# Reading a Binding Surface: A Two-Helix Binder on UreE

## The surface to be covered

The target is the urease accessory protein UreE from Staphylococcus. The binder is a 75-residue miniprotein, and two of its helices lie across a patch built from two target strands, Ile36 to Arg38 and Gly48 to Arg50. Loop residues frame the patch: Met1 and Ile2 on one side, Val33 to Arg35 on another, His149 and Asp150 at the edge. The surface mixes greasy spots (Ile2, Ile36) with positive charge (Lys34, Arg35, Arg38, Arg50).

All structures and binding outcomes here are computed; none has been measured.

Target sequence: MIVEEIQGNIAHLSPDEKNIHTEKVYLENSDLVKRIQRVTTDHGNEIGIRLKNPIDLQYGDILYKDDDNMIIVDVNSEDLLVIKPRSLKEMGDIAHQLGNRHMPAQFTETEMLVQYDYLVEDLLKDLGIPYSHEARKVNQAFRHIGHSHD

Starting binder sequence: NPNEVDEDQALDGLVALSDEFERMEAEGVPGFHFSEDKFYAAAFKVFDKIEENGGTITRAEFEDMAQDIVDMFWN

A model of the two together, with the target as the first chain:
Amino acid sequence: MIVEEIQGNIAHLSPDEKNIHTEKVYLENSDLVKRIQRVTTDHGNEIGIRLKNPIDLQYGDILYKDDDNMIIVDVNSEDLLVIKPRSLKEMGDIAHQLGNRHMPAQFTETEMLVQYDYLVEDLLKDLGIPYSHEARKVNQAFRHIGHSHD
Amino acid sequence: NPNEVDEDQALDGLVALSDEFERMEAEGVPGFHFSEDKFYAAAFKVFDKIEENGGTITRAEFEDMAQDIVDMFWN
């Protein structure tokens, strides 16, 4: 089986639509950007991915779905620095410093997420900005700005 | 047929090539300059050629197209 397009995302399915036999493809964050790859489901089924559209995979993407079965993208945990600024000043300081270093980042309502780097951890300690070092599933790829599509 | 390459075999070959390019970029190999957009444009030409030929190309033709892809990223 070669999957040529994404059929949607489980975030847009009702609970009944999700209540079918489901196989998962667990991807590393670096695999989410791969439009051509060979992957294996958690049930041992090998599938090809060949996406003509220049899109990234993300958590919950539907690779295959019929009335009885679906195959979805899941993600492995990433080793993260979870940065928890207490003020606009702290947020501005760390965002500006990491931006100058071209560090990819993602954001929740209260957190800035970056992939673990001990030099970034040292910077956070020097600035006195609260953070935790933790493993967490990250739904989307970390991408470097300006490296990607021509 | 070991002399022919279908879409599954081409996919596996292009995955192996992509993995090698990723490794060389991460290592900073001198003279190597990777572009995702150029890689995928060339990779999809391989799949287009297979489809035009009714589902296979010769192994020699696949190897020539793969070598052309490799050559794109060196000085």
């Amino acid at each position: 089986m070669i999957v040529e397009e994404i059929q949607g995302n489980i975030a847009h399915l009702s609970p009944d639509e999700k209540n079918i036999h489901t196989e998962k493809v667990y991807l590393e964050n670096s695999d989410l950007v791969k439009r051509i790859q060979r992957v294996t489901t958690d049930h041992g089924n090998e599938i090809g991915i060949r996406l003509k559209n220049p899109i990234d995979l993300q958590y919950g993407d539907i690779l295959y779905k019929d009335d009885d079965n679906m195959i979805i993208v899941d993600v492995n945990s990433e080793d993260l620095l979870v940065i928890k600024p207490r003020s606009l000043k702290e947020m501005g300081d760390i965002a500006h410093q990491l931006g100058n270093r071209h560090m990819p980042a993602q954001f929740t309502e209260t957190e800035m997420l970056v992939q673990y780097d001990y030099l970034v951890e040292d910077l956070l300690k020097d600035l006195g900005i609260p953070y935790s070092h933790e493993a967490r599933k990250v739904n989307q790829a970390f991408r470097h700005i300006g490296h990607s599509h021509d | 047929n070991p002399n022919e390459v279908d879409e599954d075999q081409a996919l596996d070959g292009l995955v192996a090539l992509s993995d090698e390019f990723e490794r060389m970029e991460a290592e900073g190999v001198p003279g190597f300059h990777f572009s995702e957009d150029k890689f995928y444009a060339a990779a999809f030409k391989v799949f287009d050629k297979i489809e035009e030929n009714g589902g296979t190309i010769t192994r020699a033709e696949f190897e020539d197209m793969a070598q052309d892809i490799v050559d794109m990223f060196w000085n």

In the starting model, helix 1 of the binder sets Leu11 and Val15 against the strands, with Glu7, Asp8, Asp12 and Glu22 facing basic target residues. Helix 2 adds Tyr40, Phe44 and Phe47. Each mutant below carries several changes and is compared with the baseline, the best design so far.

## Ile2, Gly48 and the arginines around them

Is the binder a worse binder after Leu11Ile + Glu22Leu + Phe44Asp than the baseline is? No, it is predicted to bind better, and it becomes the new baseline. Leu11 sits against the target's Ile2 and Gly48; Ile11 keeps both and adds Ile36 and Arg50. Leu22 gives up Glu22's salt bridge with Lys34 and only grazes that residue. Phe44 lies over Ile36, Arg50, Leu51 and Lys52, whereas Asp44 forms salt bridges with Arg35 and Arg50. Nearby, the binder's Glu7 loses its own salt bridge with Arg50 and now sits close to the target's Glu4, a like charge. A plausible reason for the gain is that an acid at 44 suits a spot flanked by two arginines, though the three changes are not separated.

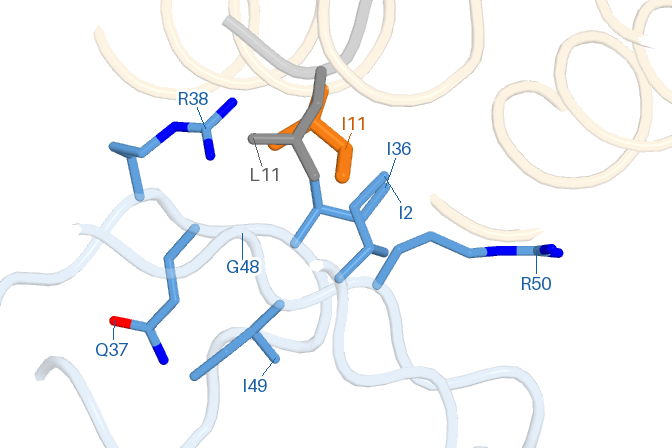
Close-up of Leu11Ile, with the old side chain in gray, the new one in orange and the target's residues, including Ile2, Ile36, Gly48 and Arg50, in blue. These views use one predicted model apiece and draw its polar contacts as dashes; the text follows the consensus of the predictions, so the two can differ.

Would the Val15Phe + Tyr40Asp + Phe47Glu mutant be a stronger or a weaker candidate for binding the target? Much weaker, according to the prediction, so the baseline stays. In the baseline, Val15 rests on Ile36 and Gln37, Tyr40 covers Arg35 and Ile36 while its side chain hydrogen-bonds to the backbone of Arg35, and Phe47 lies against Ile36 and Arg50. The model cannot place the mutant reliably, so there are no new contacts to read. Asp40 is probably too small to replace the broad cover of a tyrosine.

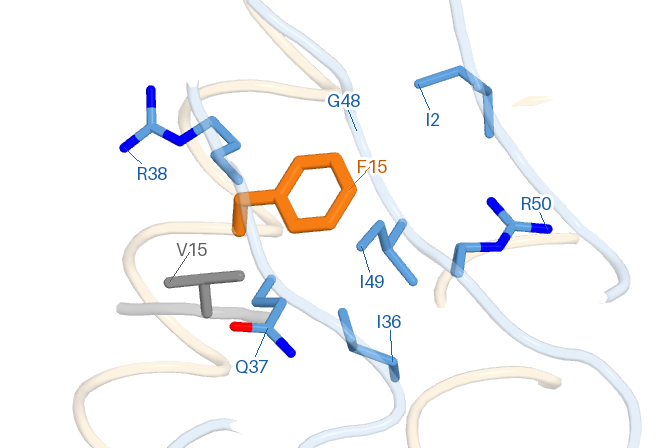
Close-up of Val15Phe, with Ile36, Gln37 and nearby strand residues of the target.

Should Glu7Thr + Asp19Ala + Asp44Ser go into the next round of maturation? No; the changes are predicted to weaken binding, and the baseline is kept. Thr7 still rests on Ile2 and no longer brings a negative charge near the target's Glu4. Asp19 has only a slight contact with Lys34, and Ala19 has none that lasts. The larger change is at 44, where Asp44's salt bridges with Arg35 and Arg50 give way to a glancing contact between Ser44 and Arg50. Serine carries no charge to pair with the arginines, which may explain the drop.

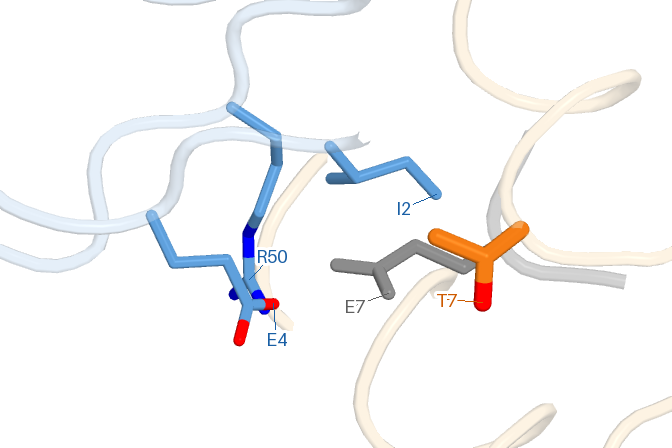
Close-up of Glu7Thr, with Ile2, Glu4 and Arg50 of the target.

## Arg38, Arg35 and the strand edge

Do Glu7Tyr + Asp12Ile + Val15Ile render the binder less effective at binding the target? Yes, far less effective in the prediction, and the baseline stands. Tyr7 looks busy: it lies on Ile2 and Arg50 and hydrogen-bonds with Glu4 and Arg50. Ile15 keeps Ile36 and Gln37 and reaches Arg38. But Ile12 merely rests on Arg38, where Asp12 makes a salt bridge. Asp8 also loses its backbone hydrogen bond to Arg38 and its contact with Ile2, and Ile11 loses Gly48. One likely cost is that isoleucine cannot answer the charge of Arg38.

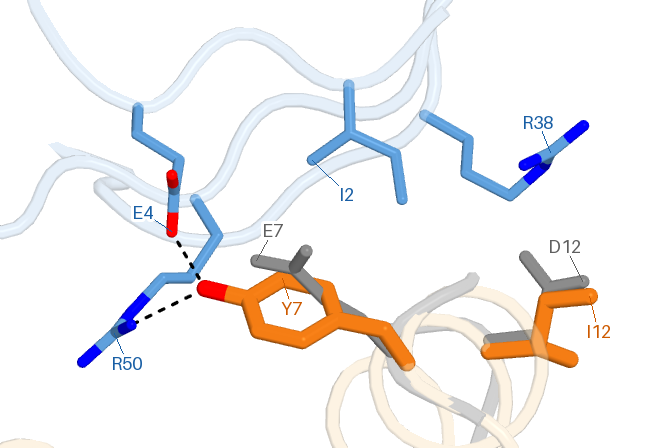
Close-up of Glu7Tyr and Asp12Ile, with Ile2, Glu4, Arg38 and Arg50 of the target.

What happens to binding in the Leu22Glu + Tyr40Phe + Phe47Leu mutant? It is expected to fall sharply, leaving the baseline in place. Glu22 regains a salt bridge with Lys34, and Leu47 still touches Ile36 and Arg50. Phe40 covers Lys34, Arg35 and Ile36, and the binder's backbone at 40 hydrogen-bonds to Arg35, but the side-chain hydrogen bond of Tyr40 is gone. Elsewhere, Asp37, Asp48 and Glu51 gain salt bridges, while Leu14 and Val15 lose Ile36 and Ile11 loses Gly48. Phenylalanine lacks tyrosine's hydroxyl, which may be part of the loss; the extra salt bridges evidently do not make up for it in the model.

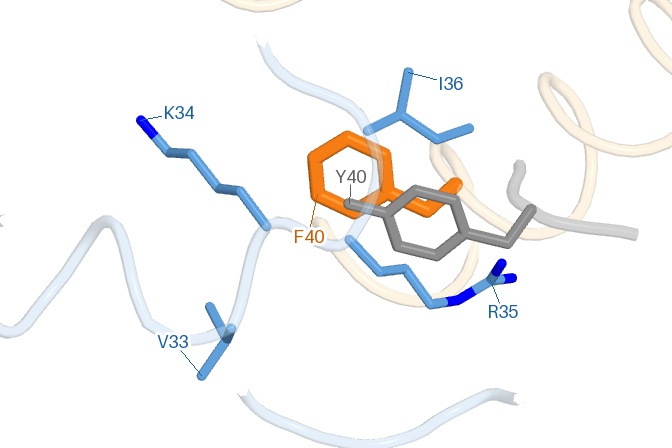
Close-up of Tyr40Phe, with Val33, Lys34, Arg35 and Ile36 of the target.

Does the Ile11Arg + Tyr40Phe + Asp44Glu mutant represent an improvement in binding to the target? No, it is a large regression by prediction, and the baseline remains. Ile11 sits among Ile2, Ile36, Gly48 and Arg50, Tyr40 holds Arg35 and Ile36, and Asp44 pairs with Arg35 and Arg50. For the mutant, the computed placement is too uncertain to show what replaces these contacts. An arginine at 11 would bring positive charge towards Arg50, a likely source of repulsion.

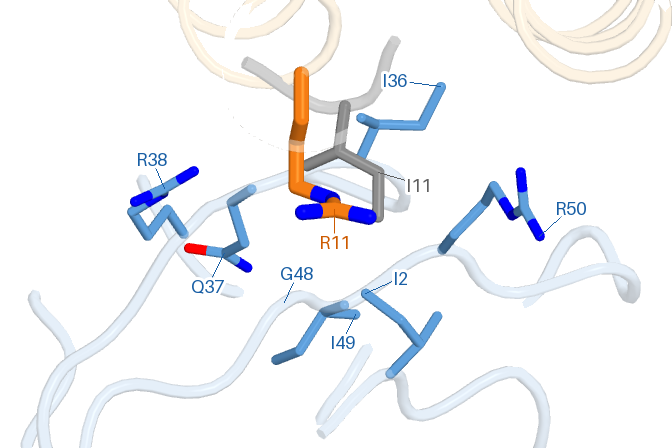
Close-up of Ile11Arg, with Ile2, Ile36, Gly48, Arg50 and neighbouring target residues.

## The rim: Glu4, Met1 and Arg143

Is the binder a worse binder after Glu7Ser + Gln9Ala + Ala41Leu than the baseline is? No, the prediction has it binding better, and it becomes the baseline. Glu7 rests on Ile2 but sits near the target's Glu4; Ser7 touches Ile2 only lightly. Positions 9 and 41 have no lasting target contact before or after, and Asp8 loses its contact with Ile2. Removing the like charge near Glu4 may help. The contacts do not show what the other two changes contribute.

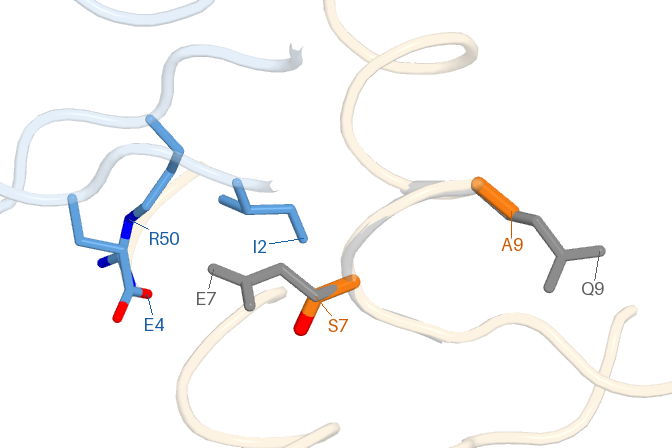
Close-up of Glu7Ser and Gln9Ala, with Ile2, Glu4 and Arg50 of the target.

Would the Asp12Glu + Ser35Asp + Glu36Lys mutant be a stronger or a weaker candidate for binding the target? Much weaker, the model suggests, so the baseline holds. Asp12's salt bridge with Arg38 shrinks to a faint touch from Glu12. Ser35, in the loop between the helices, has a slight contact with Asp150 that Asp35 loses. Glu36 forms a salt bridge with Arg143, while Lys36 only brushes Val33. Putting a positive lysine where an acid had paired with Arg143 probably turns attraction into repulsion, though the blame cannot be assigned to one change.

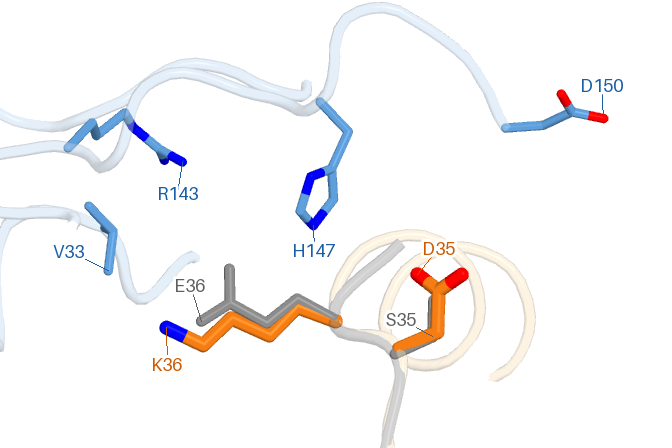
Close-up of Glu36Lys and Ser35Asp, with Val33, Arg143, His147 and Asp150 of the target.

Should Asp8Glu + Ser18Gln + Glu36Ala go into the next round of maturation? Yes; together they are predicted to improve binding, and they are carried into the baseline. Glu8 keeps Asp8's salt bridge and backbone hydrogen bond to Arg38, then adds a side-chain hydrogen bond to the backbone of Met1 and contact with Ile2. Ser18 touches nothing steadily, but Gln18 lies along Lys34 and its side chain hydrogen-bonds to the backbone of Ile36. Ala36 gives up the salt bridge with Arg143. Tyr40 gains Lys34, and Ile11 loses Ile36. The longer side chains at 8 and 18 plausibly reach more of the target.

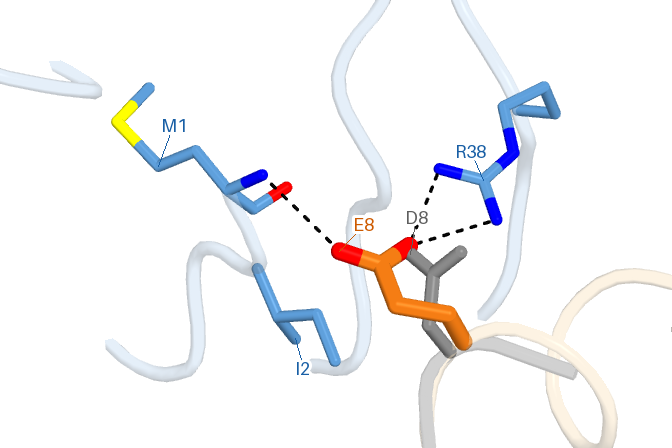
Close-up of Asp8Glu, with Met1, Ile2 and Arg38 of the target.

## The strand centre: Ile36 and Gln37

Do Ile11Glu + Ser35Ile + Tyr40Leu render the binder less effective at binding the target? Yes, far less effective by prediction, and the baseline is unchanged. Ile11 contacts Ile2, Gly48 and Arg50; Ser35 grazes Asp150; Tyr40 covers Lys34, Arg35 and Ile36 and hydrogen-bonds to the backbone of Arg35. The model offers no trustworthy arrangement for their replacements. A charged glutamate is likely a poor match for greasy Ile2.

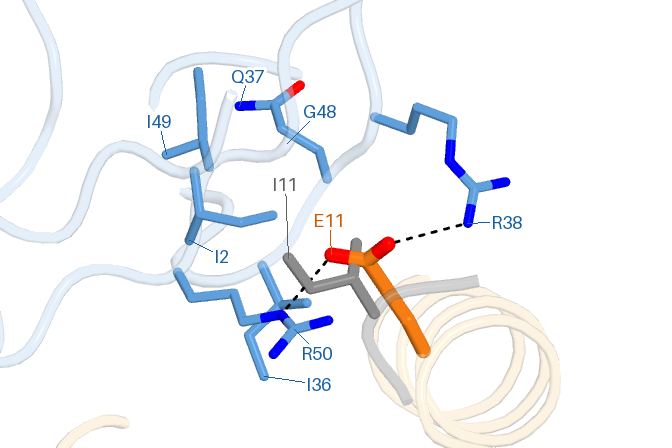
Close-up of Ile11Glu, with Ile2, Ile36, Arg38, Gly48 and Arg50 of the target.

What happens to binding in the Val15Trp + Tyr40Asp + Ala43Phe mutant? It likely drops a long way, so the baseline stays. Val15 sits on Ile36 and Gln37, and Ala43 just reaches Ile36. Again the mutant's position is too poorly defined to compare contacts. Trp15 and Phe43 are much larger than the residues they replace, and the space beside the strand may not admit them.

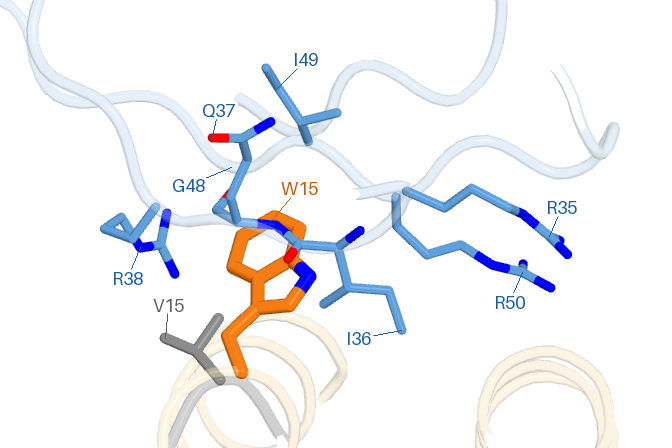
Close-up of Val15Trp laid onto the earlier design's pose, with Arg35, Ile36, Gln37 and Arg38 of the target.

Does the Ser7Tyr + Val15Ile + Glu25Ala mutant represent an improvement in binding to the target? No, it is a predicted regression, and the baseline is kept. Tyr7 rests on Ile2 and Arg50 and hydrogen-bonds with Glu4 and Arg50, and Ile15 adds Arg38 to Val15's contacts with Ile36 and Gln37. Position 25 has no steady contact either way. Meanwhile Glu8 loses its hydrogen bond to the backbone of Met1, Ile11 loses Gly48, and Glu51 comes near Glu4, a like charge. The bulk of Tyr7 may disturb these neighbours.

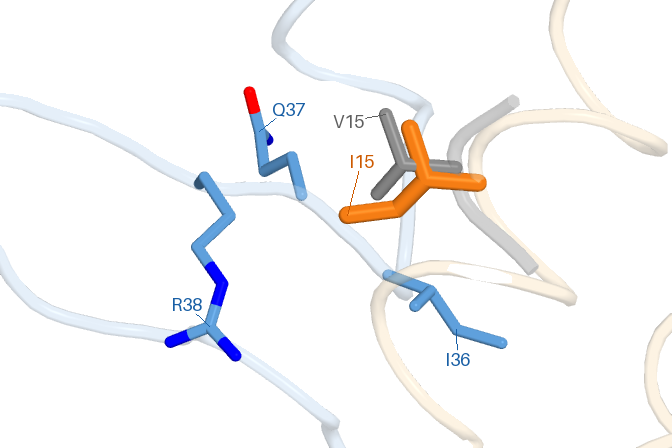
Close-up of Val15Ile, with Ile36, Gln37 and Arg38 of the target.

Is the binder a worse binder after Ile11Glu + Tyr40Leu + Ala43Asn than the baseline is? Yes, much worse in the prediction, and the baseline stands. The binder shifts on the target. Glu11 forms salt bridges with Arg38 and Arg50 and touches Ile36, but leaves Ile2 and Gly48. Leu40 moves to Leu51, Lys52, Asn53 and Pro54, and Asn43 still just grazes Ile36. Glu8 loses Met1 and Ile2. Leucine cannot make Tyr40's side-chain hydrogen bond, which may help the binder slide away.

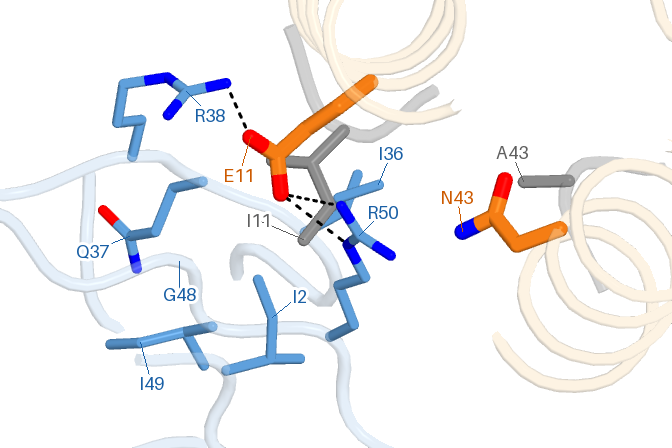
Close-up of Ile11Glu and Ala43Asn, with Ile2, Ile36, Arg38, Gly48 and Arg50 of the target.

## Both helices against the strands

Would the Glu8Asp + Leu14Met + Phe47Glu mutant be a stronger or a weaker candidate for binding the target? Much weaker, as modelled, so the baseline remains. The binder shifts again. Asp8 loses every contact Glu8 makes with Met1, Ile2 and Arg38; Met14 still rests on Ile36, as Leu14 does; Glu47 no longer meets Arg50. Since Asp8 holds Arg38 in earlier baselines, it is unlikely to be the whole cause. Replacing the aromatic Phe47 with a charged residue may matter more.

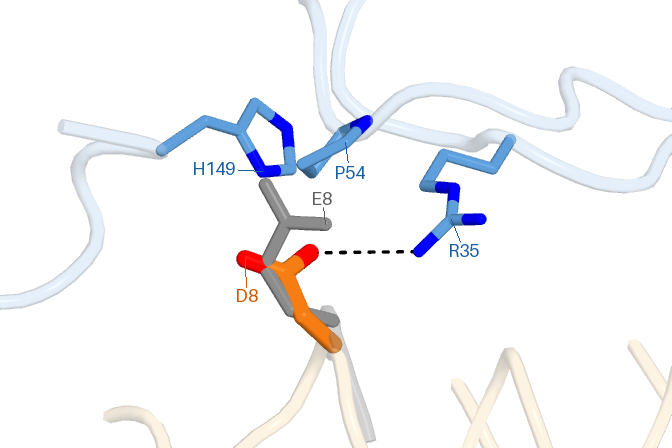
Close-up of Glu8Asp, with the old binder laid onto the new pose and Arg35, Pro54 and His149 of the target.

Should Val15Ile + Gln18His + Leu41Asp go into the next round of maturation? No; binding is predicted to suffer badly, and the baseline is retained. The binder takes up a different pose. Ile15 meets Arg35, Ile36 and Arg50; His18 lies on Ile36 and Arg50, without Gln18's contact with Lys34 or its hydrogen bond to the backbone of Ile36; Asp41 gains a salt bridge with Arg38. The contacts do not reveal which change drives the move.

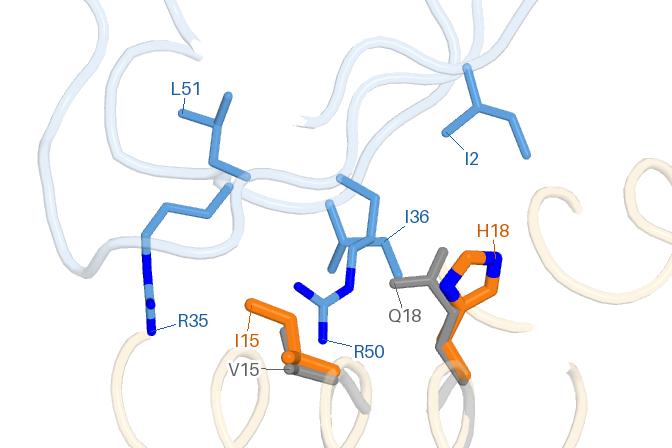
Close-up of Val15Ile and Gln18His, with the old binder laid onto the new pose and Arg35, Ile36 and Arg50 of the target.

Do Asp12Glu + Val15Ala + Tyr40His render the binder less effective at binding the target? Yes, far less effective, the model predicts, and the baseline is unchanged. Glu12 rests on Arg38 without Asp12's salt bridge. Ala15 keeps Ile36 but loses Gln37. His40 hydrogen-bonds to Arg35 and covers Arg35 and Ile36, but not Lys34. Glu8 loses its backbone hydrogen bond to Arg38, and Leu14 loses Ile36. Alanine is smaller than valine and probably covers the strand less well.

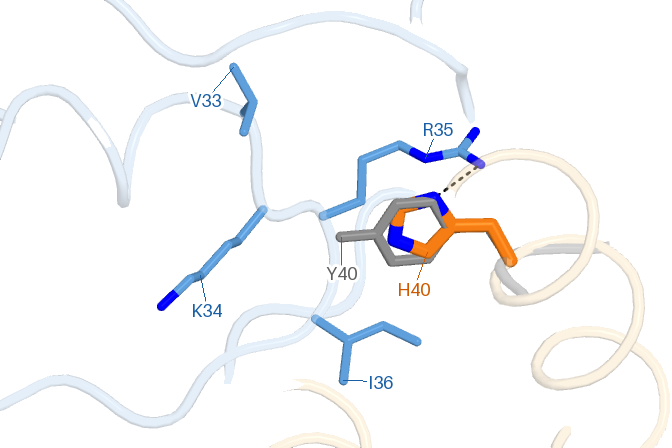
Close-up of Tyr40His, with Val33, Lys34, Arg35 and Ile36 of the target.

What happens to binding in the Tyr40Leu + Asp44Glu + Phe47Leu mutant? It likely goes down steeply, and the baseline holds. Tyr40 covers Lys34, Arg35 and Ile36, Asp44 pairs with Arg35 and Arg50, and Phe47 lies against Arg50. No dependable placement emerges for the mutant. Two aromatic side chains disappear at once, a plausible loss of cover over the strand edge.

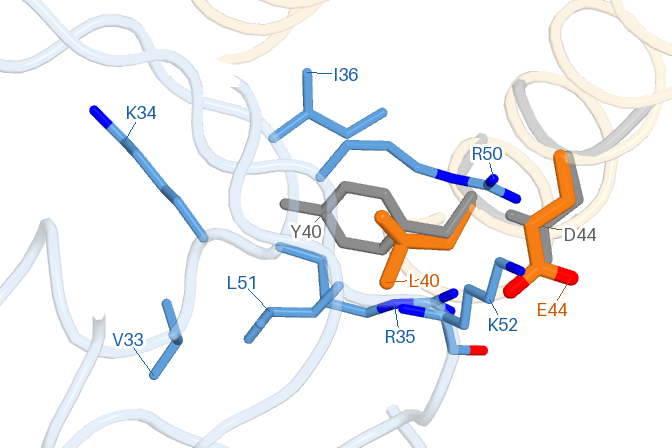
Close-up of Tyr40Leu and Asp44Glu laid onto the earlier design's pose, with Lys34, Arg35, Ile36 and Arg50 of the target.

## The assembled interface

The best design is the baseline set by Asp8Glu + Ser18Gln + Glu36Ala, which also carries the changes from the two earlier gains. It is predicted to bind far better than the starting design.

Best binder sequence: NPNEVDSEAAIDGLVALQDEFLRMEAEGVPGFHFSADKFYLAADKVFDKIEENGGTITRAEFEDMAQDIVDMFWN

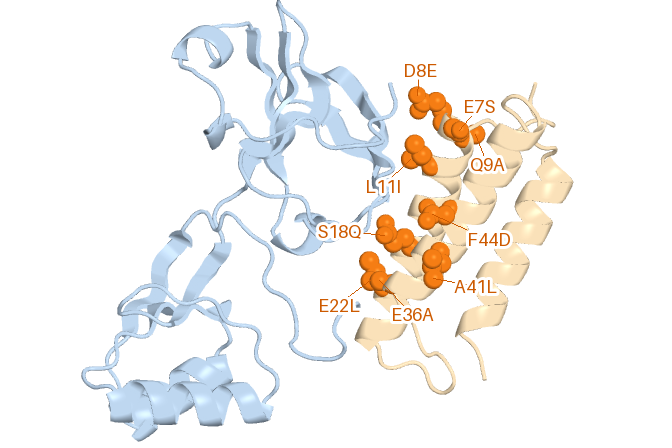
The whole complex, with the target in pale blue, the binder in pale orange and the side chains that differ from the start as orange spheres.

## What this target wants from a binder

The predictions favor a greasy core framed by well-placed acids. Position 11 wants a nonpolar side chain such as isoleucine against Ile2 and Gly48; every mutant with arginine or glutamate there does far worse. Position 15 favors valine on Ile36 and Gln37: alanine, isoleucine, phenylalanine and tryptophan all appear only in losing mutants.

On helix 2, Tyr40 looks central. Aspartate, phenylalanine, histidine and leucine there all coincide with large predicted losses, which fits a need for both an aromatic ring and a side-chain hydrogen bond to the backbone of Arg35. Phe47 also looks worth keeping, since neither glutamate nor leucine succeeds.

The arginines favor acids of the right length. Aspartate suits position 12 facing Arg38, and position 44 between Arg35 and Arg50; glutamate at either falls in far weaker mutants. At position 8, glutamate arrives with a gain and reaches Met1 as well as Arg38. Gln18 arrives in the same gain, bridging Lys34 and Ile36.

At the rim, the models advise against an acid at 7, close to Glu4, and a lysine at 36, close to Arg143; serine and alanine are the choices carried forward. New contacts alone are a poor guide, because several losing mutants gain salt bridges or hydrogen bonds while established ones vanish. As every mutant combines three changes, these are leanings for each position, not proven single effects.